Engineer: How does an antibody grip a patch where acidic side chains and an arginine lie among tyrosines and other hydrophobic groups? Covering such a surface strips water from charges, which then need partners. The target is a DUF6197 family protein from Nocardia.

Target: MSIKANLTTALELVNAGWAKGNVYDSGCYCLLGAIAAARTGLRGREFQDWHYHYHTDSAYNVTPEVELVAEVAATEFPGRGDGEYLADQVYRFNDNPDTQQADVVRVLAKAIEAAGE

Starting Fv: VH: DVQLQESGPSLVKPSQTLSLTCSVTGDSVADELWSWIRKFPGNRLEYMGYVDYKGYVFYNPSLKSRISITRDTSKNQYYLDLNSVTTEDTATYYCANGAKGYWGQGTLVTVSA VL: DIVLTQSPATLSVTPGNSVSLSCRASQSVKNMLHWYQQKSHESPRLLIKAVSTLMSGIPSRFSGSGSGTDFTLSINSVETEDFGMYFCQQSYTPPSTFGGGTKLEIK

A model of the two together, with the target as the first chain:
């Protein structure tokens, strides 16, 4: 799947249900979780079971989608995602007290525009 | 104002588990990403892994089957366990928060029969 | 793993002169390249974060530049307190890796 296709799927997942504080919660996904679900094709319980191993395999934390989203989030909402690593930056943006679902949707939409085929 | 202090044995025998504690004051272990980094003789630095504010871990693949990083937020501490050590694990071990630039003073651990 | 190659391995300088230390990455690390100083018997000290952001309390004679694969730490008018080891670190591609270091010593 292309970067643009995966980000579009992640946007659909976040629009349907956004999670704050958790990667996945009862059908809702945080920004990083939505990207991972889009890339893997896993949903619901299968995604929940899979993502518990996610943090021990850094290949899932550094993808073109994550890089682009981290860059867009830093540009659109400065200061919300201060982290040493890209995935940490995306987590901190998502969980920032000021961040709302609409902000996450905006970041995904702009990342889709910026994505090449 | 933020201080990190490593503690644990300075001598460990081959095949044993190396266990270190990092005690943090002036900041909360629950709220940050905390790392273990080691420096070998000859000044080579190796990033070992981290535990983040959600409790998720990352382990360097070179260590993946041997390393465990955990935390106890009630004690404001986090820990390193490195199993099945050899003399190649002799190094100075640092706890650190790379995002803020905080490092402990380091503790030399020698692995020797 | 991304290899960071620092050059020169040793740099001898007379205090008051300026120097540049090189760090080259085996593949792009974007802007996620950091610089540390380590003096004898001390912990590493973060000087510069994300290529060019000077950490609080670090003298303005230190600066950083570069992007992608080629990075430079510059010290304008070296002072005697600046002698020691300098390391670059990348945090873009896990695992994070460090360069082999440049020893800055008095000429």
């Amino acid at each position: 799947m292309s970067i643009k296709a995966n980000l579009t799927t992640a946007l659909e997942l976040v629009n349907a249900g956004w999670a704050k504080g958790n990667v996945y919660d009862s059908g809702c996904y945080c920004l990083l979780g939505a990207i991972a679900a889009a890339r893997t094709g896993l949903r619901g319980r299968e995604f929940q079971d899979w993502h518990y191993h996610y943090h021990t395999d850094s290949a899932y934390n550094v993808t073109p989608e994550v890089e682009l989203v981290a860059e867009v989030a830093a540009t659109e909402f400065p200061g919300r995602g201060d982290g040493e690593y890209l995935a940490d930056q995306v987590y901190r943006f998502n969980d920032n007290p000021d961040t709302q679902q609409a902000d996450v949707v905006r970041v995904l939409a702009k990342a889709i525009e910026a994505a090449g085929e | 104002d933020v201080q990190l202090q490593e503690s644990g044995p300075s001598l460990v025998k081959p095949s044993q588990t190396l266990s270190l504690t990092c005690s943090v004051t002036g900041d909360s272990v629950a709220d940050e990403l905390w790392s273990w980094i080691r420096k070998f003789p000859g000044n080579r630095l190796e990033y070992m892994g981290y535990v983040d504010y959600k409790g998720y871990v990352f382990y360097n693949p070179s260590l993946k089957s041997r390393i465990s990083i955990t935390r106890d937020t009630s004690k404001n501490q986090y820990y390193l366990d490195l199993n099945s050590v050899t003399t190649e694990d002799t190094a100075t071990y640092y706890c650190a928060n790379g995002a803020k630039g905080y490092w402990g003073q380091g503790t030399l651990v020698t692995v020797s029969a | 793993d991304i290899v960071l190659t620092q050059s020169p391995a040793t740099l001898s300088v007379t205090p008051g002169n300026s120097v540049s230390l090189s760090c080259r990455a085996s593949q792009s690390v974007k802007n996620m390249l950091h610089w540390y100083q380590q003096k004898s018997h001390e912990s590493p000290r973060l000087l510069i974060k994300a290529v060019s952001t000077l950490m609080s309390g670090i003298p303005s004679r230190f600066s950083g530049s570069g992007s992608g694969t080629d990075f430079t730490l510059s010290i304008n008018s070296v002072e005697t307190e600046d002698f020691g080891m300098y390391f670059c670190q990348q945090s873009y591609t896990p695992p994070s890796t460090f360069g082999g270091g440049t020893k800055l010593e008095i000429k």

Analyst: Every structure and outcome here is computed from predicted complexes, and none is measured. H: and L: mark the binder's heavy and light chains, each numbered sequentially, and unprefixed residues are the target's. The template is the best design so far, and mutations carry forward only when their mutant replaces it.

Engineer: What does H:K54R + L:M32Q do, in CDR-H2 and CDR-L1?

Analyst: Predicted binding is about unchanged, so the template stays. H:Arg54 keeps lysine's contact with Tyr91 but loses its Asp95 salt bridge and Gly21 backbone hydrogen bond. L:Gln32 stays against Leu86 and trades Tyr85 packing for a hydrogen bond to Gln89. Gains and losses may cancel.

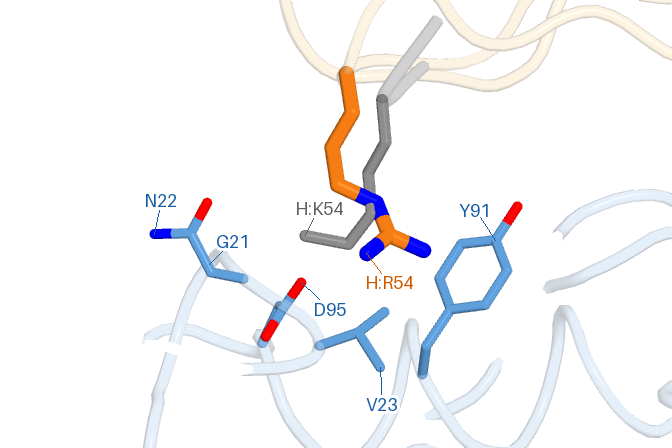
H:K54R, with the old side chain gray, the new one orange, and target residues including Gly21, Tyr91 and Asp95 blue. Here and below, any dashes link polar atoms that lie close in one sampled model; the text goes by what most predictions agree on, which may be fewer bonds.

Engineer: And H:F58K + L:Y92M, in CDR-H2 and CDR-L3?

Analyst: That is expected to hurt. H:Lys58 exchanges phenylalanine's contact with Ser58 for a hydrogen bond to the Thr56 backbone. L:Met92 still lies against Glu67 and Leu86, but lacks the hydroxyl that bonds to Glu67.

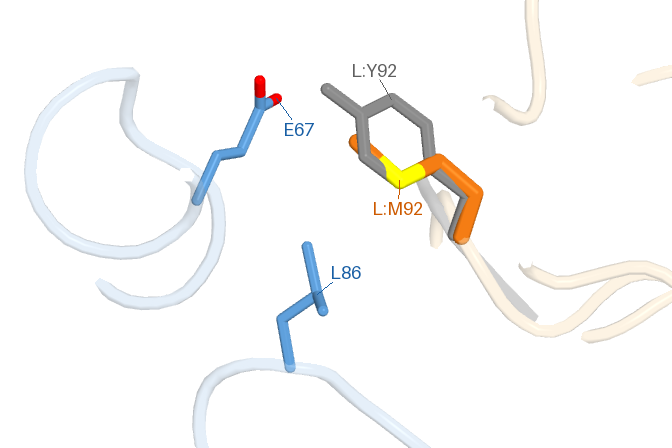
L:Y92M beside Glu67 and Leu86.

Engineer: What about H:E32I + H:Y56F, in CDR-H1 and CDR-H2?

Analyst: This mutant is far less likely to bind, by the model. Isoleucine cannot make H:Glu32's salt bridge with Arg92, while H:Tyr56, which rests against Val23, His55 and Tyr91, loses its hydroxyl. No reliable complex emerges, so the new contacts are unknown.

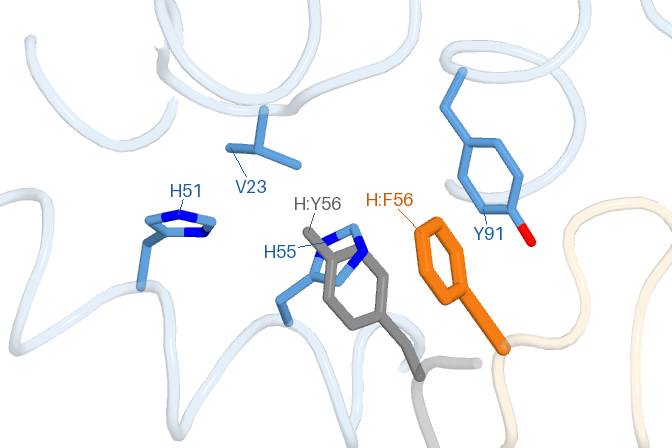
H:Y56F among Val23, His51, His55 and Tyr91.

Engineer: H:G98H + L:K49H, in CDR-H3 and the light framework?

Analyst: The pair is predicted to weaken binding greatly, leaving the binder's placement uncertain. Histidine, mostly neutral, is a poor substitute in L:Lys49's salt bridge with Asp82. A ring may also crowd the spot where H:Gly98 grazes Glu84.

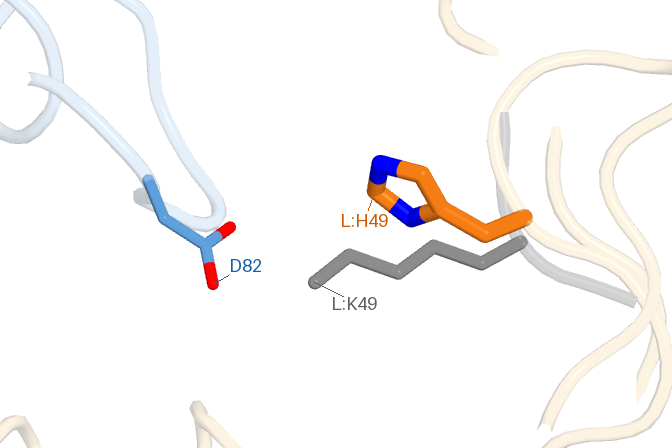
L:K49H near Asp82, laid onto the template's pose.

Engineer: How does H:Y53W + L:S91R fare, in CDR-H2 and CDR-L3?

Analyst: It is less likely to bind, by the model, and has no dependable pose. In the template, H:Tyr53 hydrogen-bonds to the Tyr91 backbone and leans on Arg92, while L:Ser91 bonds to the Glu84 backbone beside Tyr85. Either larger replacement might fit poorly.

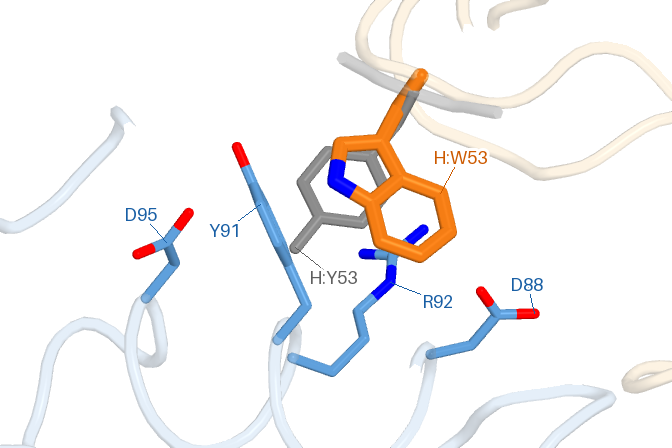
H:Y53W with Asp88, Tyr91, Arg92 and Asp95.

Engineer: And L:S91R + L:S96V, both in CDR-L3?

Analyst: These are expected to hurt badly. Both serines sit against Tyr85 in the template. The mutant's geometry is unresolved, but this second setback with L:Arg91 suggests that its bulk outweighs any attraction to Glu84.

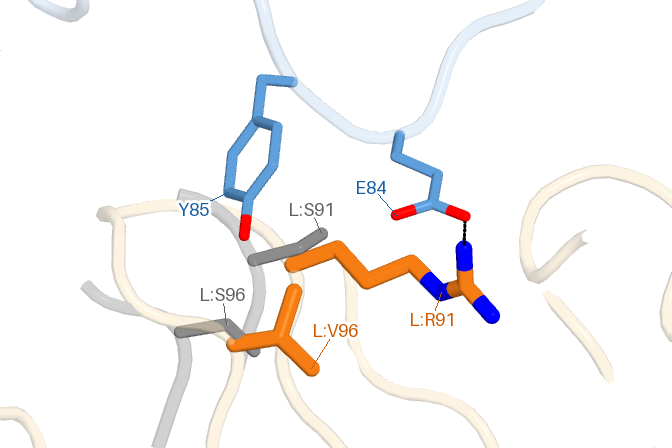
L:S91R + L:S96V beside Glu84 and Tyr85.

Engineer: What of H:D31N + H:Y53T, in CDR-H1 and CDR-H2?

Analyst: They are predicted to weaken binding, with no trustworthy arrangement. H:Asp31 only brushes Arg92, though asparagine removes a complementary charge. Threonine is probably too short to reproduce H:Tyr53's contacts with Tyr91 and Arg92.

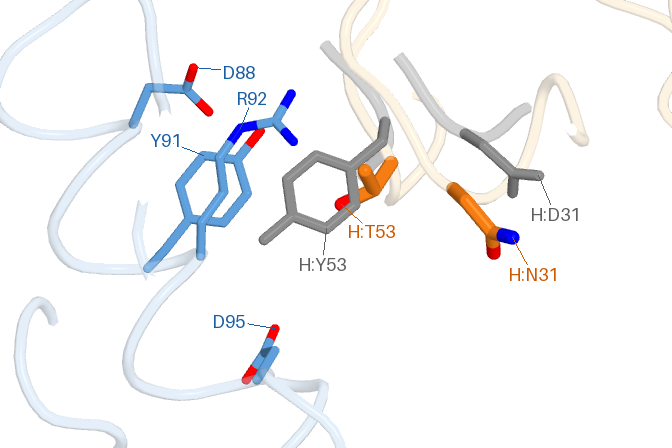
H:D31N + H:Y53T near Tyr91, Arg92 and Asp95.

Engineer: H:Y50E + H:Y53R, within CDR-H2?

Analyst: By the model, binding becomes much less likely, and the complex is ill-defined. H:Tyr50's ring, which lies against Tyr85, gives way to an acid facing an already acidic site. H:Arg53 may also repel Arg92.

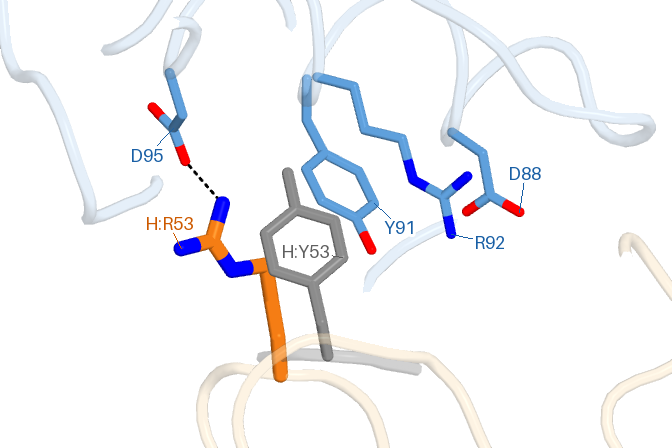
H:Y53R with Asp88, Tyr91, Arg92 and Asp95.

Engineer: In the same loop, H:Y50D + H:V57A?

Analyst: This is expected to hurt severely, and the new contacts cannot be read. H:Val57 hardly reaches His55 and Thr56, so losing the ring against Tyr85 seems the likelier cause, although valine could support the loop's shape.

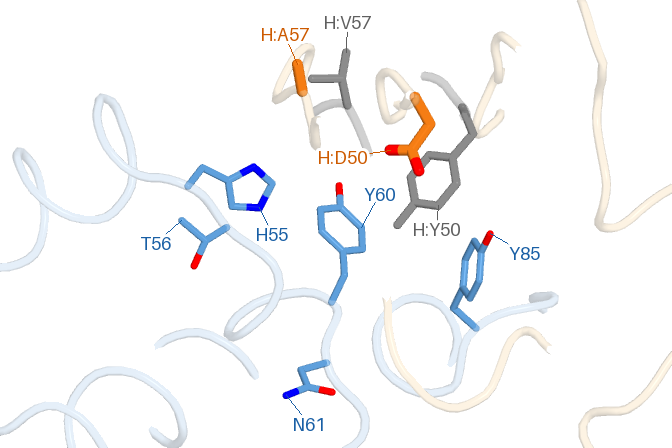
H:Y50D + H:V57A with His55, Thr56 and Tyr85.

Engineer: What about the neighbours H:D52F + H:Y53T?

Analyst: They are predicted to weaken binding sharply, without a settled pose. H:Tyr53's ring is removed again, and a bulky phenylalanine replaces H:Asp52, which just skims Tyr91. Crowding may compound the loss.

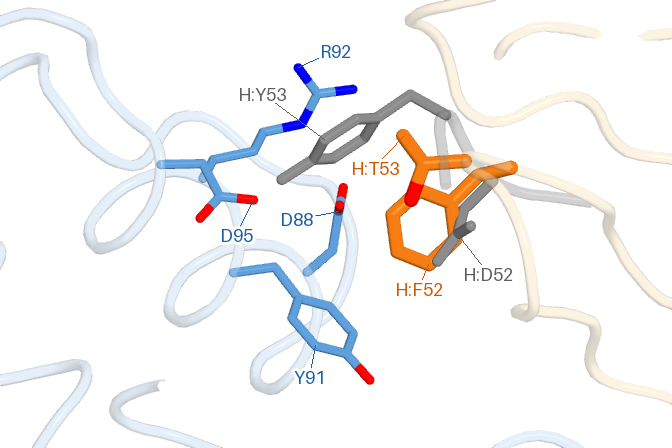
H:D52F + H:Y53T near Asp88, Tyr91 and Arg92, laid onto the template's pose.

Engineer: And H:D31N + H:L33K, in CDR-H1?

Analyst: The model makes this mutant less likely to bind. H:Asn31, like the aspartate, scarcely meets Arg92. H:Lys33 gains a salt bridge with Asp88 but gives up leucine's packing against Tyr85, and framework H:Tyr47 loses its own. The new charge pair apparently fails to repay those losses.

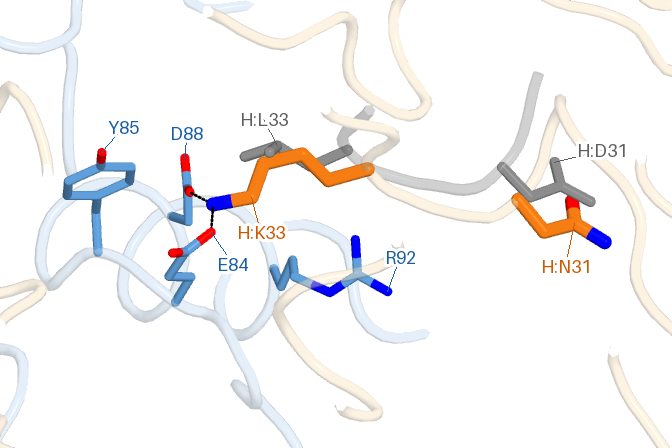
H:D31N + H:L33K with Glu84, Tyr85, Asp88 and Arg92.

Engineer: How about H:V57I + L:P94I, in CDR-H2 and CDR-L3?

Analyst: This is expected to help, and it becomes the template. H:Ile57 remains at the fringe of His55 and Thr56. L:Ile94 meets Tyr85, whereas proline meets Ser58 and Val62. Elsewhere, H:Tyr53 gains packing with Asp95 and L:Tyr92 with Val62, while L:Lys30 loses its packing with Glu67. Extra hydrophobic cover for Tyr85 is a plausible reason, but neither mutation is isolated.

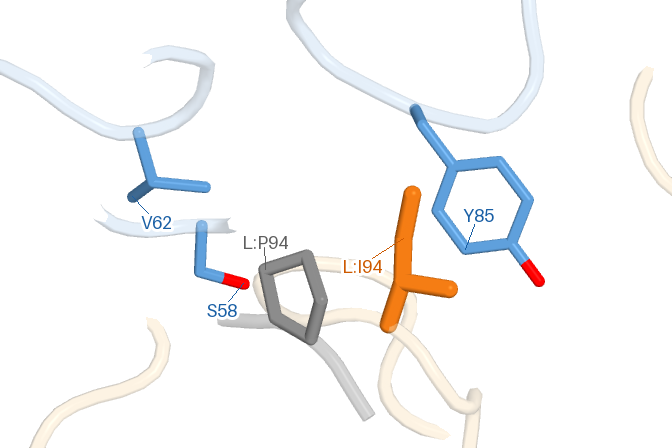
L:P94I among Ser58, Val62 and Tyr85.

Engineer: On that template, H:Y56H + H:K100N, in CDR-H2 and CDR-H3?

Analyst: Binding is predicted to weaken greatly. H:His56 hydrogen-bonds to His51 and Tyr91 but loses tyrosine's packing with Val23 and Tyr91. H:Asn100 drops lysine's faint contact with Asp82. The binder also shifts, and H:Tyr53 loses its hydrogen bonds to Tyr91 and Asp95, so local gains may come at a wider cost.

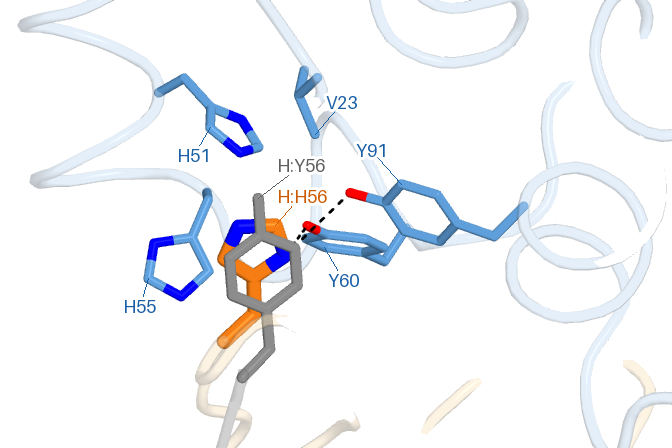
H:Y56H with Val23, His51, His55 and Tyr91.

Engineer: What does H:E32Q + H:Y53E do?

Analyst: It is far less likely to bind, by the model, which cannot place it reliably. Glutamine lacks the charge for the Arg92 salt bridge. H:Glu53 puts an acid where tyrosine hydrogen-bonds to Asp95, probably inviting repulsion.

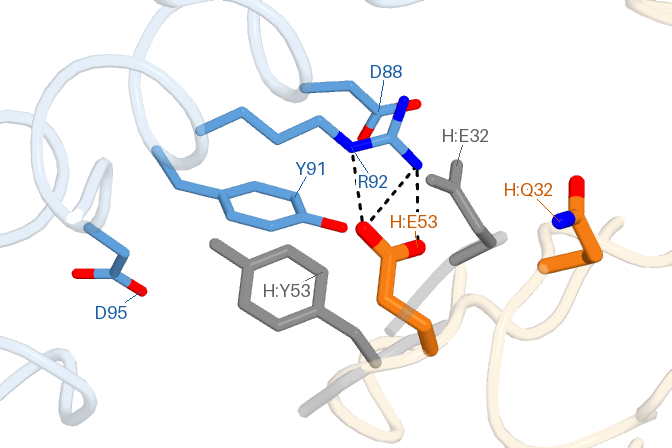
H:E32Q + H:Y53E near Asp88, Arg92 and Asp95.

Engineer: And H:K54Y + L:I94P, which restores the proline?

Analyst: That is expected to hurt. H:Tyr54 spreads over Gly21, Asn22, Val23 and Tyr91 and hydrogen-bonds to Asp95, but lysine's salt bridge and Gly21 backbone bond disappear. L:Pro94 keeps the Tyr85 contact. These contacts do not settle which mutation is responsible.

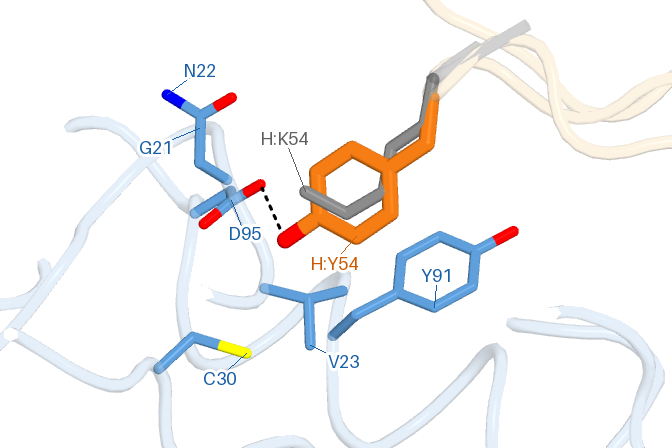
H:K54Y with Gly21, Asn22, Val23, Tyr91 and Asp95.

Engineer: H:Y50I + L:M32A?

Analyst: Together they are predicted to weaken binding drastically, with no credible pose. H:Tyr50 contacts Tyr85, and L:Met32 contacts both Tyr85 and Leu86. Smaller side chains, though hydrophobic, probably leave that patch poorly covered.

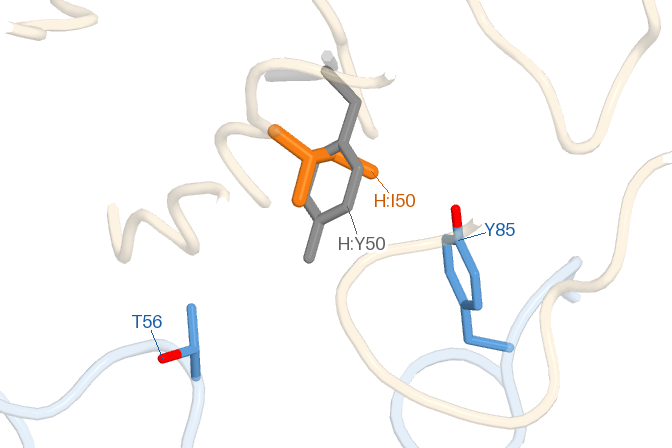
H:Y50I beside Thr56 and Tyr85.

Engineer: What about H:E32W + L:Y92L?

Analyst: By the model, this mutant is much less likely to bind, and its contacts are uncertain. Tryptophan cannot form the salt bridge to Arg92, nor leucine the hydrogen bond to Glu67. Both target charges presumably lose a partner.

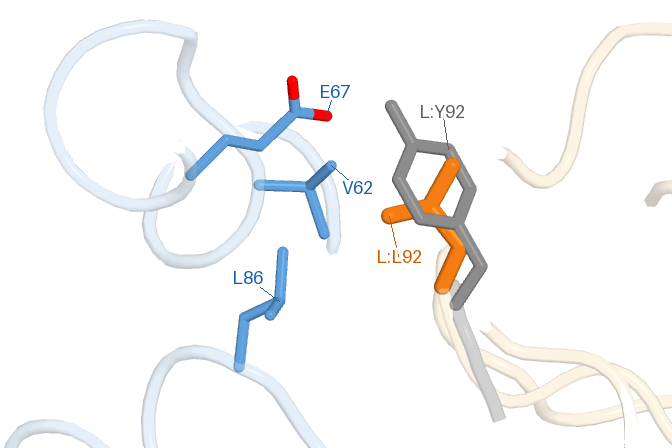
L:Y92L with Val62, Glu67 and Leu86.

Engineer: And H:K54R + L:S96T?

Analyst: The pair is predicted to strengthen binding greatly, and this mutant becomes the template. H:Arg54 again keeps Tyr91 while losing the Gly21 and Asp95 bonds. L:Thr96 gives up serine's Tyr85 contact and only grazes Glu84. Meanwhile, H:Leu33 and H:Tyr47 close against Glu84, and H:Tyr47 moves its hydrogen bond there from Tyr85, although H:Tyr53 and H:Tyr56 lose some packing. A better fit around Glu84 may contribute. H:K54R leaves predicted binding level in its earlier pairing, but partner and template both differ, so neither mutation earns sole credit.

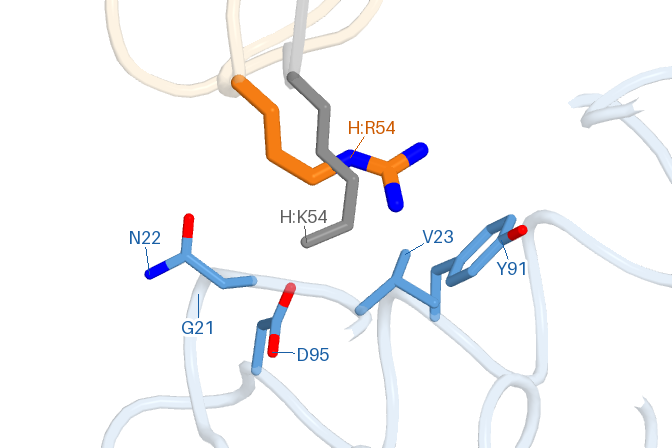
H:K54R with Gly21, Val23, Tyr91 and Asp95.

Engineer: Which design comes out best overall?

Analyst: The one carrying H:K54R + H:V57I + L:P94I + L:S96T. By the model, it is far more likely to bind than the starting Fv, and its interface is confidently predicted.

Final Fv: VH: DVQLQESGPSLVKPSQTLSLTCSVTGDSVADELWSWIRKFPGNRLEYMGYVDYRGYIFYNPSLKSRISITRDTSKNQYYLDLNSVTTEDTATYYCANGAKGYWGQGTLVTVSA VL: DIVLTQSPATLSVTPGNSVSLSCRASQSVKNMLHWYQQKSHESPRLLIKAVSTLMSGIPSRFSGSGSGTDFTLSINSVETEDFGMYFCQQSYTIPTTFGGGTKLEIK

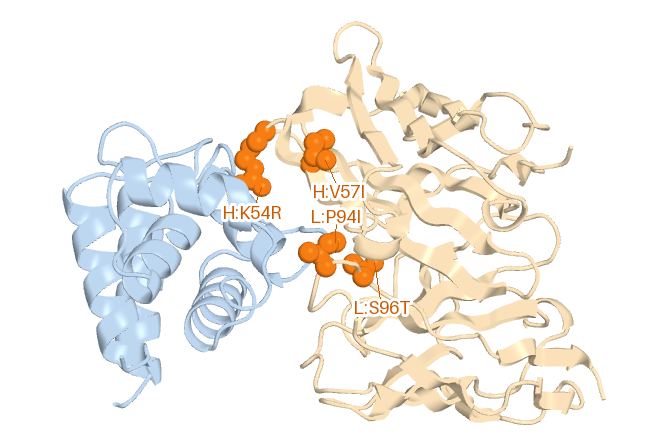
The whole final complex, with the target pale blue, the binder pale orange, and side chains that differ from the start as orange spheres.

Engineer: So what does this target want from a binder?

Analyst: The predictions favor aromatic and sizeable hydrophobic side chains around Tyr85 and Leu86, supplied by H:Tyr50, L:Met32 and L:Ile94. Next door, they favor hydrogen-bond donors for Glu84: H:Ser35, H:Tyr47 and the backbones of H:Gly98 and H:Ala99. Small hydroxyl residues, L:Ser91 and L:Thr96, suit this same stretch.

Around that centre, the favored design pairs H:Glu32 with Arg92, L:Lys30 with Glu67 and L:Lys49 with Asp82. H:Tyr53 and L:Tyr92 combine packing with hydrogen bonding, H:Tyr56 covers Val23 and His55, and H:Arg54 lies against Tyr91.

Because every mutant carries two mutations, advice on single positions is inference. Still, the predictions favor avoiding the loss of those tyrosines, neutral replacements for H:Glu32 or L:Lys49, bulk at H:Gly98 or L:Ser91, and charges in place of the side chains that cover Tyr85.